# A minibinder for a Bacteroidales competence protein

Our target was a competence protein from Bacteroidales, or possibly one domain of it.

Target sequence: MASILECIFDLIAPRTCYICGRRLHTSEHVICTSCNIHLPRTYYWQDPYENEMAKLFWAKIPIERAAALFYYQGHAPASQIIYNLKYDNHPTIGYHMGIMTALEFSKNHFFDDIDCIIPVPLSWSRKLKRGYNQSNEIAKGIQEVTGIRVEEHIVKRTKFKSSQTHKGRWGREENVRGLFKLTHPEKVRGKHILLIDDICTTGATMVSCGKEIAKAGNVKISILTLGYSKG

The starting binder, 83 residues long: RQKFRIELVRRLDGKRLELRVTVTDDDGREYPVTAFLELKPYEDDPGSSYFDVVRLESEKSLSPDNVRRLRAALRRFAYYLSQ

Folding the sequences together gives this model.
């Protein structure tokens, strides 16, 4: 039974489901049971090595496992989870979705042998607009379930955009828009790290971040997002 | 969970690798697996290539989950070999 204080609070300022808008029961945190049951789960954590999302990373980073909780489609109800992460005045959505995701993925031992969690850092402009990094909140929820520590300051986004860094050398270099910088290679060298973000589409952000982390040497990388959009 | 130690045996040509895997099972016993990898182009970036695991040879049966984990370890070995 919900606490007396929670029942009183729900009468005055009810919490509502971020997908359907229905009033939440006291045992529900961010989505109602119906929306949770109908969430279009990928089940990639049941084969986290060779699913369509994992294949985005083959040969591009030293990938071990990759999974997303649900399929992201911009017009579908579940997309409201990602949308509301941007406008959450209290970062509870990411935290509770992280808990929910970690509980699901643990059923298949997804977190085995992971040494630390690294949330993908936001660019400076987005951090200023939102006031928080939603990947940090997802990571905190996962830490609550798994006990794996979150490391927020091992990699940073650079403020420099160098369209010539990889192009101007022998034609094989990439445009490094959104370039990351590894600031503490000693903390990841020889480790299995888990990269966290809210959504994966092409995988380009995770590849860029993972390549920088892999420079530390002998790194194993797993990837977890809330949403996956084949696109 | 079984553990894997991977060694390059030979490059068969510019596109093929033969690797030796020492698998350590839960009771500490070791047995060999031979892995063959082939260089394949990325479908969405033909200028890029990756080594795909095309064959595993083992006298001892591996569970489907351990096969997937071994294939992932082999892809990581090839990634670092290419750096």
């Amino acid at each position: 039974m919900a606490s007396i204080l929670e029942c009183i609070f729900d009468l005055i300022a009810p919490r509502t489901c971020y997908i359907c808008g229905r009033r939440l029961h006291t045992s529900e945190h961010v989505i109602c049971t119906s929306c949770n049951i109908h969430l279009p789960r990928t089940y990639y954590w049941q084969d986290p090595y060779e699913n369509e999302m994992a294949k985005l990373f083959w040969a591009k980073i030293p990938i071990e496992r990759a999974a997303a909780l649900f399929y992201y489609q911009g017009h579908a109800p579940a997309s409201q989870i990602i949308y509301n992460l941007k406008y959450d005045n209290h970062p509870t959505i990411g935290y509770h979705m992280g808990i929910m995701t970690a509980l699901e993925f643990s059923k298949n031992h997804f977190f085995d042998d992971i040494d630390c969690i690294i949330p993908v850092p936001l660019s400076w402009s987005r951090k200023l607009k939102r006031g928080y990094n939603q990947s940090n909140e997802i990571a905190k929820g996962i830490q609550e379930v798994t006990g794996i520590r979150v490391e927020e300051h091992i990699v940073k986004r650079t403020k420099f955009k160098s369209s010539q860094t990889h192009k101007g050398r022998w034609g094989r270099e990439e445009n490094v828009r959104g370039l990351f910088k590894l600031t503490h290679p000693e903390k990841v060298r020889g480790k299995h790290i888990l990269l966290i973000d809210d959504i994966c589409t092409t995988g380009a952000t995770m590849v860029s971040c993972g390549k920088e982390i892999a420079k530390a040497g002998n790194v194993k990388i797993s990837i977890l997002t809330l949403g996956y959009s084949k696109g | 969970r079984q553990k894997f130690r991977i060694e390059l045996v030979r490059r068969l040509d510019g596109k093929r690798l033969e690797l030796r895997v020492t698998v350590t099972d839960d009771d500490g016993r070791e047995y060999p697996v031979t892995a063959f990898l082939e260089l394949k182009p990325y479908e969405d970036d033909p200028g890029s290539s990756y080594f795909d695991v095309v064959r595993l040879e083992s006298e001892k049966s591996l569970s489907p989950d351990n096969v997937r984990r071994l294939r992932a370890a082999l892809r990581r070995f090839a990634y670092y070999l290419s750096q």

The site ran along the target's Asp47 to Glu64, mixing acidic side chains with aromatic and other nonpolar ones, and took in a second patch around Asn218 to Lys220. The binder approached it mainly with its helix.

Every structure and outcome here was computed, and none was measured. Each mutant carried several swaps in the binder and was compared with the best design so far, which we'll call the template.

## 1. S48L/R68K/Y79W

In the starting binder, Ser48 had no steady contact, Arg68 lay against the target's Tyr49 and paired with its Asp47, and Tyr79 rested on its Ala59 to Pro62.

What these swaps did, basically, was boost predicted binding, so this mutant became the template. Leu48 reached the target's Lys60, and Lys68 kept the salt bridge while adding contact with Glu50. Trp79 hydrogen-bonded to the backbone of the target's Ala59 and Lys60 and extended to Ala214. The larger ring plausibly covered that surface better, though we can't divide the credit.

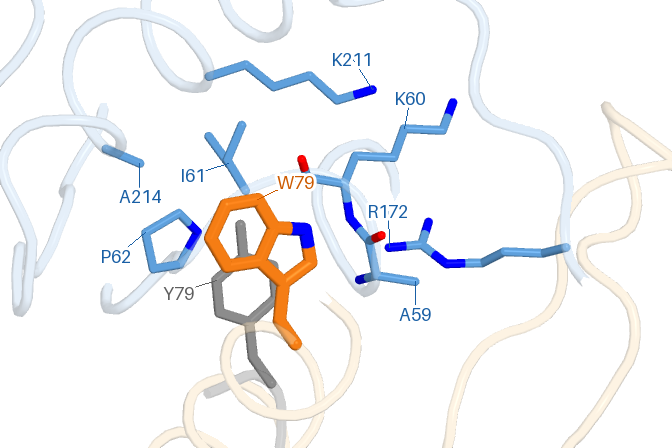
Y79W beside Ala59 to Pro62 and Ala214, with the old side chain gray, the new one orange and target residues blue. Throughout, dashed lines are the polar contacts of just the one model drawn; the text follows the consensus of the predictions, so the two can differ.

## 2. Y42F/A72G/S82I

The binder's Tyr42 hydrogen-bonded to the backbone of the target's Lys55 and Leu56. Its Ala72 touched the target's Tyr49, and Ser82 had no regular partner.

Once these swaps were in, predicted affinity was far lower, and no reliable pose emerged. Phenylalanine lacks tyrosine's hydroxyl and glycine loosens helices, so either could have contributed.

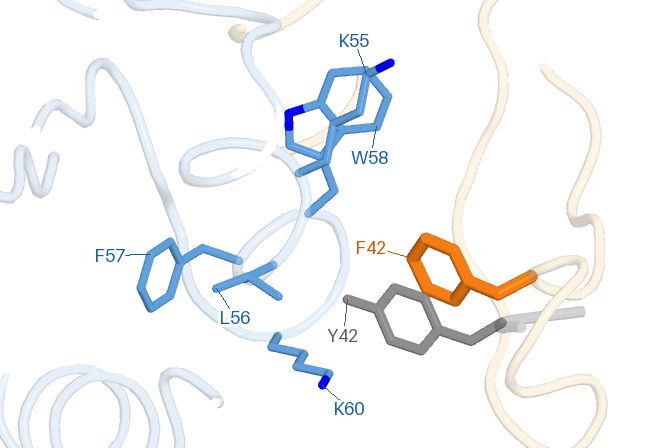
Y42F laid onto the template's pose, near the target's Lys55 to Trp58.

## 3. K68A/A72P/R76E

On the binder's helix, Lys68 paired with the target's Asp47, and Ala72 met Tyr49. Arg76 lay along the target's Pro62, Ile63 and Lys220 and formed a salt bridge with Glu64.

The predicted affinity class was badly compromised, with no dependable placement. Two salt bridges were given up, and a mid-helix proline probably disturbed the backbone too.

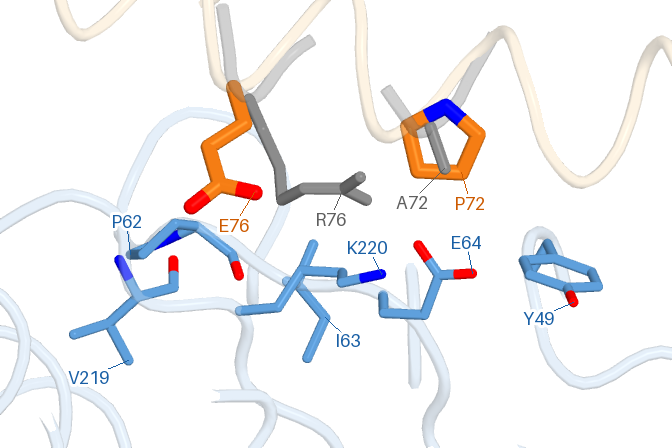
R76E and A72P on the template's pose, with the target's Tyr49 and Pro62 to Glu64.

## 4. L48F/R69S/Y80E

The binder's Leu48 touched the target's Lys60, and Arg69 its Tyr49. Binder Tyr80 sat against the target's Pro62 and Asn218 and hydrogen-bonded to the Val219 backbone.

After these swaps, the binder showed a large predicted loss in affinity relative to the template. Its position became uncertain, perhaps because glutamate made a poor substitute for a ring against proline.

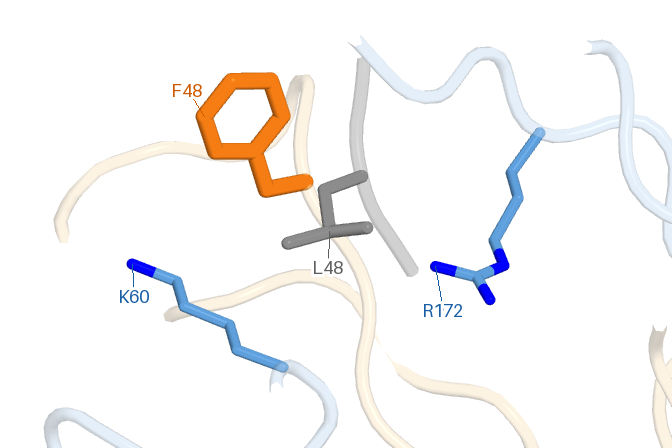
L48F overlaid on the template's pose, near the target's Lys60 and Arg172.

## 5. L48F/R75L/R76I

Here the binder's Leu48, on the target's Lys60, changed along with two arginines. Arg75 paired with the target's Glu50 and leaned on Trp58, while Arg76 paired with Glu64.

What this did, basically, was cut predicted binding sharply, leaving no trustworthy pose. Leucine and isoleucine can pack, but cannot pair with an acid, which was a likely cost.

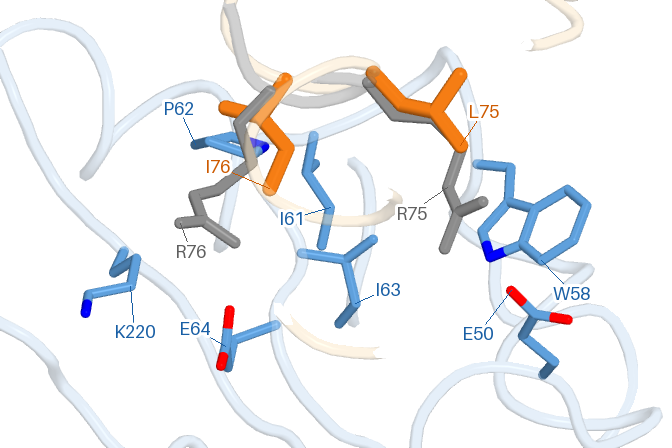
R76I and R75L on the template's pose, facing the target's Glu50, Trp58 and Glu64.

## 6. G14R/R69D/A78E

Of these binder residues, only Arg69 had a steady contact, with the target's Tyr49.

With the swaps in place, expected affinity was much lower, and the complex could not be modelled with confidence. Aspartate may have been unwelcome near the target's acids, or losing a loop glycine may have strained the fold.

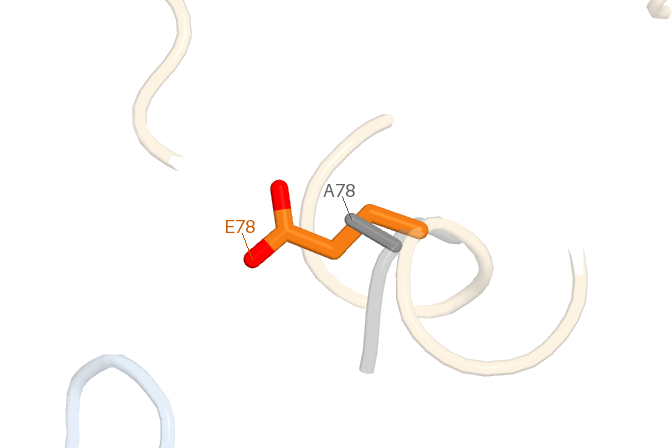
A78E on the template's pose, with no target residue close enough to draw.

## 7. R75F/R76H/Y80V

The binder's Arg75 and Arg76 held the target's Glu50 and Glu64, and its Tyr80 covered Pro62.

The computed affinity class was severely compromised, without a convincing pose. Neither phenylalanine nor mostly neutral histidine was likely to replace an arginine's charge, and valine lacked tyrosine's reach.

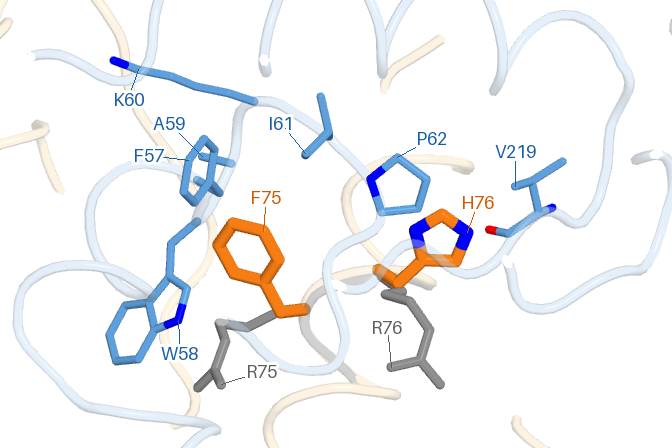
R76H and R75F on the template's pose, beside the target's Phe57 to Pro62.

## 8. R1K/Y42D/A72I

The binder's Arg1 only grazed the target's Asp113. Its Tyr42 bonded to the backbone at the target's Lys55 and Leu56, and its Ala72 touched Tyr49.

Afterward, the binder showed a steep predicted drop from the template and no settled position. Aspartate was probably too short for tyrosine's job, and isoleucine may have crowded the interface.

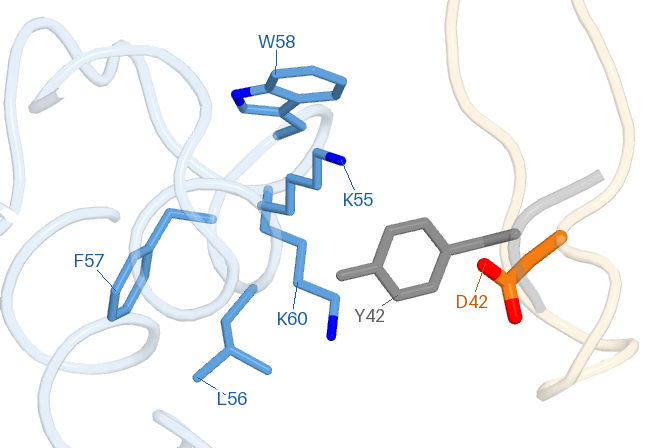
Y42D overlaid on the template's pose, near the target's Lys55, Leu56 and Lys60.

## 9. L17H/R75K/Y80S

The binder's Leu17 had no lasting target contact. Its Arg75 engaged the target's Glu50 and Trp58, and its Tyr80 engaged Pro62, Asn218 and Val219.

Basically, these swaps greatly reduced predicted binding, and no credible pose remained. Lysine kept the charge, but losing arginine's flat tip and tyrosine's ring may have removed too much packing.

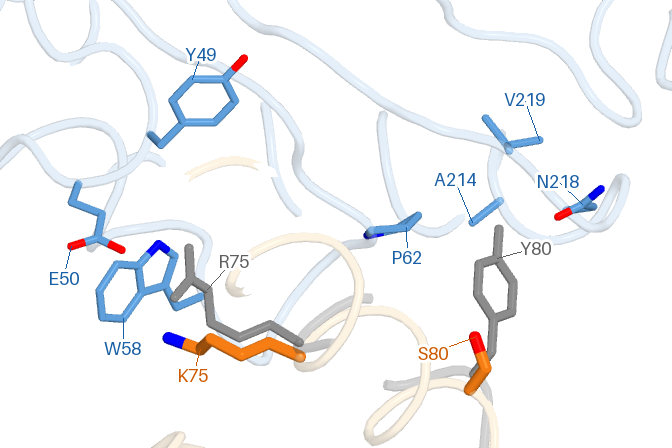
Y80S and R75K on the template's pose, with the target's Glu50, Trp58 and Pro62.

## 10. R1M/D44S/D65V

These binder positions were peripheral: Arg1 brushed the target's Asp113, Asp65 brushed its Tyr49, and Asp44 had no steady partner.

Once they were swapped, predicted affinity was higher, and this mutant became the template. Met1 still just reached the target's Asp113, Ser44 and Val65 made no steady contact, and the binder's Trp79 lost its hold on the target's Ala59. The contacts didn't explain the gain.

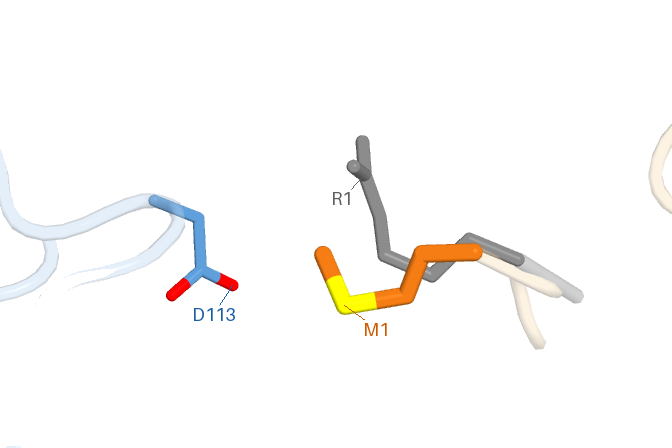
R1M beside the target's Asp113.

## 11. L48P/K68R/R75K

In the new template, Leu48 lay on the target's Ala59 and Lys60, Lys68 paired with its Asp47, and Arg75 engaged its Glu50 and Trp58.

The predicted affinity class was heavily compromised, although a pose survived. Pro48 kept leucine's contacts, and Arg68 paired with both target acids, Asp47 and Glu50. Lys75 kept its salt bridge but left the target's Trp58. That suggested position 75 needed packing as well as charge, though proline might also have distorted its loop.

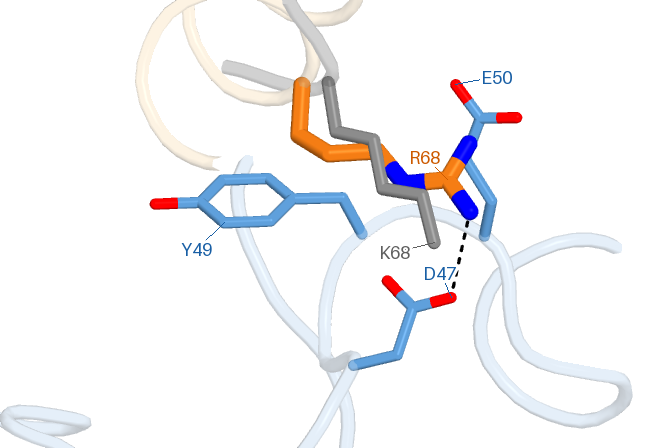
K68R beside the target's Asp47, Tyr49 and Glu50.

## 12. S49E/S61P/Y80W

The binder's Ser49 skimmed the target's Ala59, and Ser61 had no regular contact. Its Tyr80 packed against the target's Pro62 and Asn218 and bonded to the Val219 backbone.

After these swaps, the binder showed roughly the same predicted affinity as the template, which we kept. Glu49 and Pro61 added no contacts. Trp80 spread onto the target's Ala214 and Gly217 but lost the hydrogen bond, possibly an even trade.

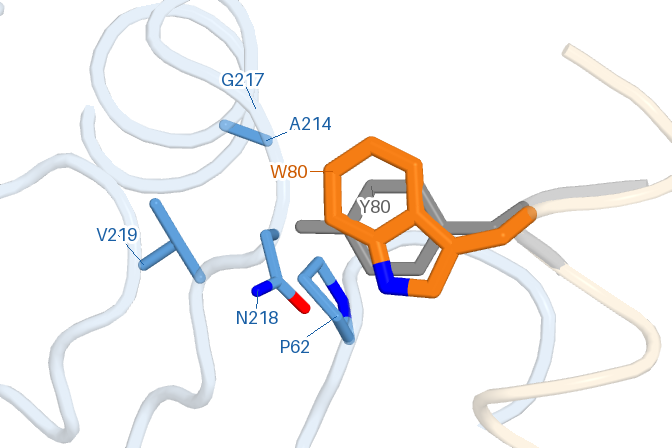
Y80W against the target's Pro62, Ala214 and Gly217 to Val219.

## 13. V33A/V54Q/Y80W

Now the swap of binder Tyr80, from its seat on the target's Pro62, came with two strand valines that had no steady target contact.

What this combination did, basically, was reduce predicted binding. Trp80 made the same contacts as before, so suspicion fell on the valine swaps, which may have weakened the binder's sheet.

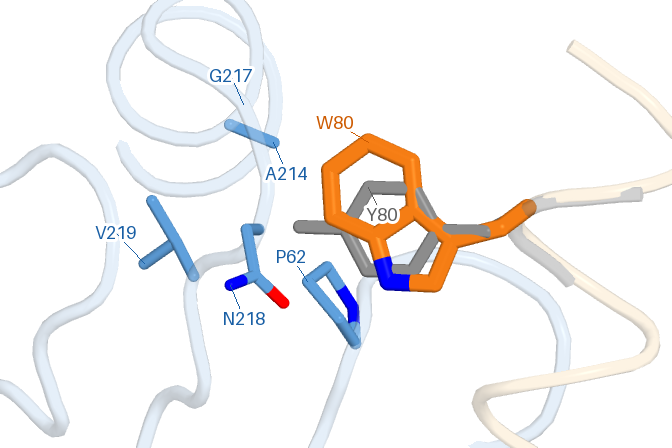
Y80W in this mutant, beside the target's Pro62, Ala214 and Asn218.

## 14. L48M/Y50D/R76I

The binder's Leu48 and Tyr50 together covered the target's Trp58 to Lys60. Its Arg76 paired with the target's Glu64 and, in this template, also bonded to the Ile63 backbone.

Once these were replaced, expected affinity was far lower, with no reliable docking. Isoleucine's side chain could make neither polar link, and aspartate presumably suited the nonpolar patch poorly.

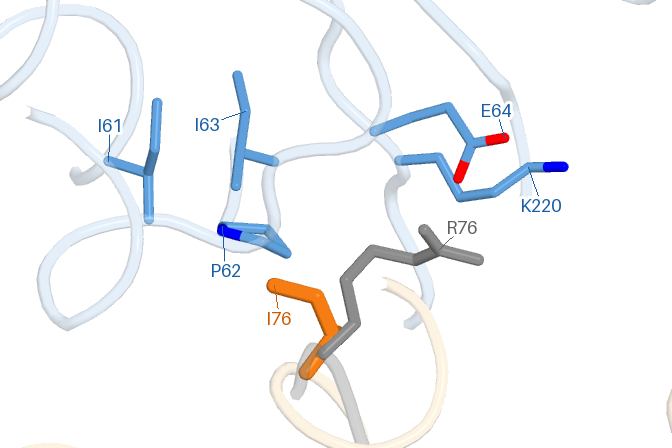
R76I on the template's pose, near the target's Ile61 to Glu64 and Lys220.

## 15. R75L/R76K/Y80F

The binder's Arg75 and Arg76 paired with the target's Glu50 and Glu64, while Tyr80 bonded to its Val219 backbone.

The modelled affinity class was badly compromised, and the pose was unresolved. Two swaps were conservative, but together the three removed a charge, a hydroxyl and both arginine tips, probably too much polar bonding.

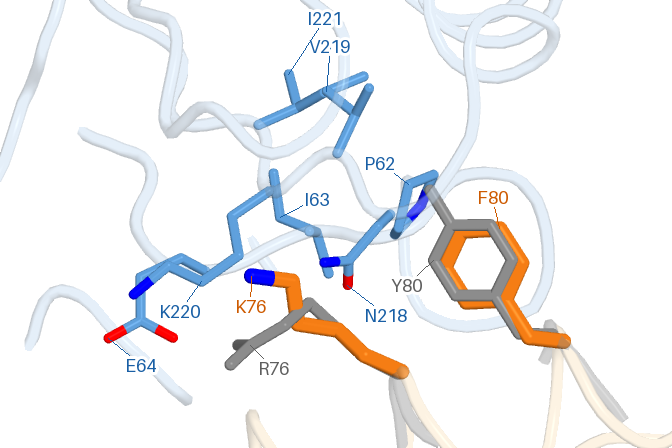
R76K and Y80F on the template's pose, with the target's Pro62, Glu64 and Val219.

## 16. Y50H/R75I/Y80K

The binder's Tyr50 and Arg75 both touched the target's Trp58, with Arg75 also holding Glu50. Binder Tyr80 lay on the target's Pro62.

After these swaps, the binder showed a large computed loss against the template and no clear placement. Besides the missing salt bridge, Lys80 may have been repelled by the target's Lys220.

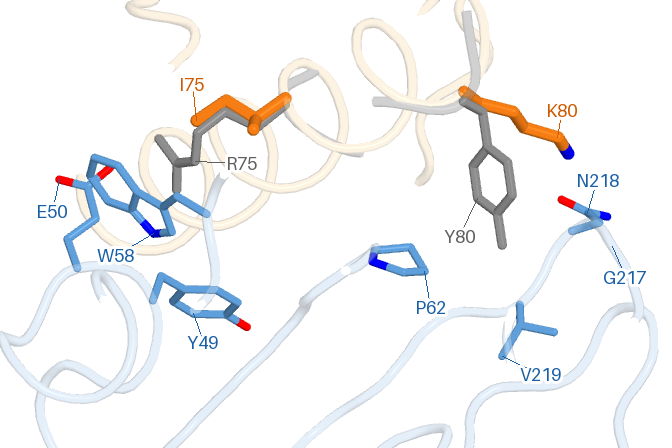
Y80K and R75I on the template's pose, near the target's Glu50, Trp58 and Pro62.

## 17. A72F/R76D/W79L

The binder's Ala72 lightly touched the target's Tyr49, Ile63 and Glu64, and its Arg76 paired with that glutamate. Binder Trp79 covered the target's Lys60 to Pro62 and Ala214, bonding to the Lys60 backbone.

What these swaps did, basically, was lower predicted binding drastically, with no believable pose. Aspartate likely repelled the target's Glu64, and leucine offered less surface and no side-chain hydrogen bond.

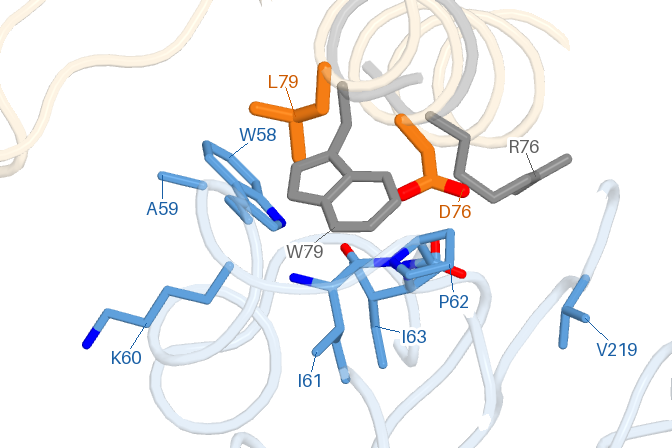
R76D and W79L on the template's pose, beside the target's Trp58 to Ile63.

## What the target wanted

The best design was mutant 10, carrying S48L/R68K/Y79W and R1M/D44S/D65V. It had a confidently modelled interface and was predicted to bind far better than the start.

Its sequence: MQKFRIELVRRLDGKRLELRVTVTDDDGREYPVTAFLELKPYESDPGLSYFDVVRLESEKSLSPVNVKRLRAALRRFAWYLSQ

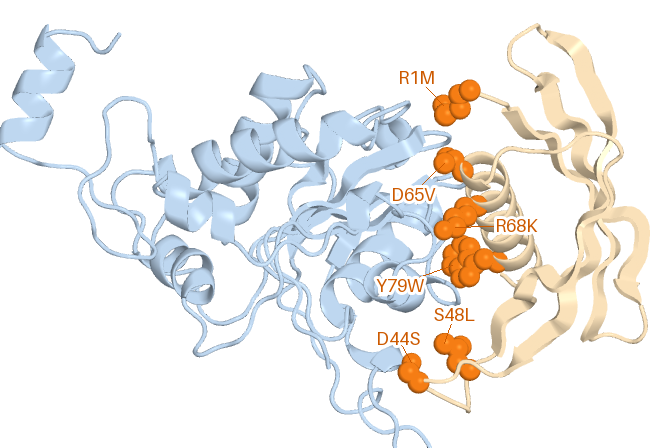
The final complex, with the target pale blue, the binder pale orange and the changed side chains as orange spheres.

The predictions favored a positively charged helix face: binder Lys68 for the target's Asp47, Arg71 and Arg75 for Glu50, and Arg76 for Glu64. Arginine appeared to pack as well, with binder positions 69, 75 and 76 on the target's Tyr49, Trp58 and Pro62, respectively.

They also favored aromatic side chains that could hydrogen-bond to the target's backbone, at binder Tyr42, Trp79 and Tyr80, although tryptophan at 80 seemed tolerable. The binder's Leu48 and Tyr50 supplied nonpolar cover around the target's Ala59.

They disfavored mutants that replaced Arg75 or Arg76, even with lysine, put acids at these contacts, changed the small Ala72, or replaced the strand valines 33 and 54. Because swaps always came in groups, each of these preferences remained an inference.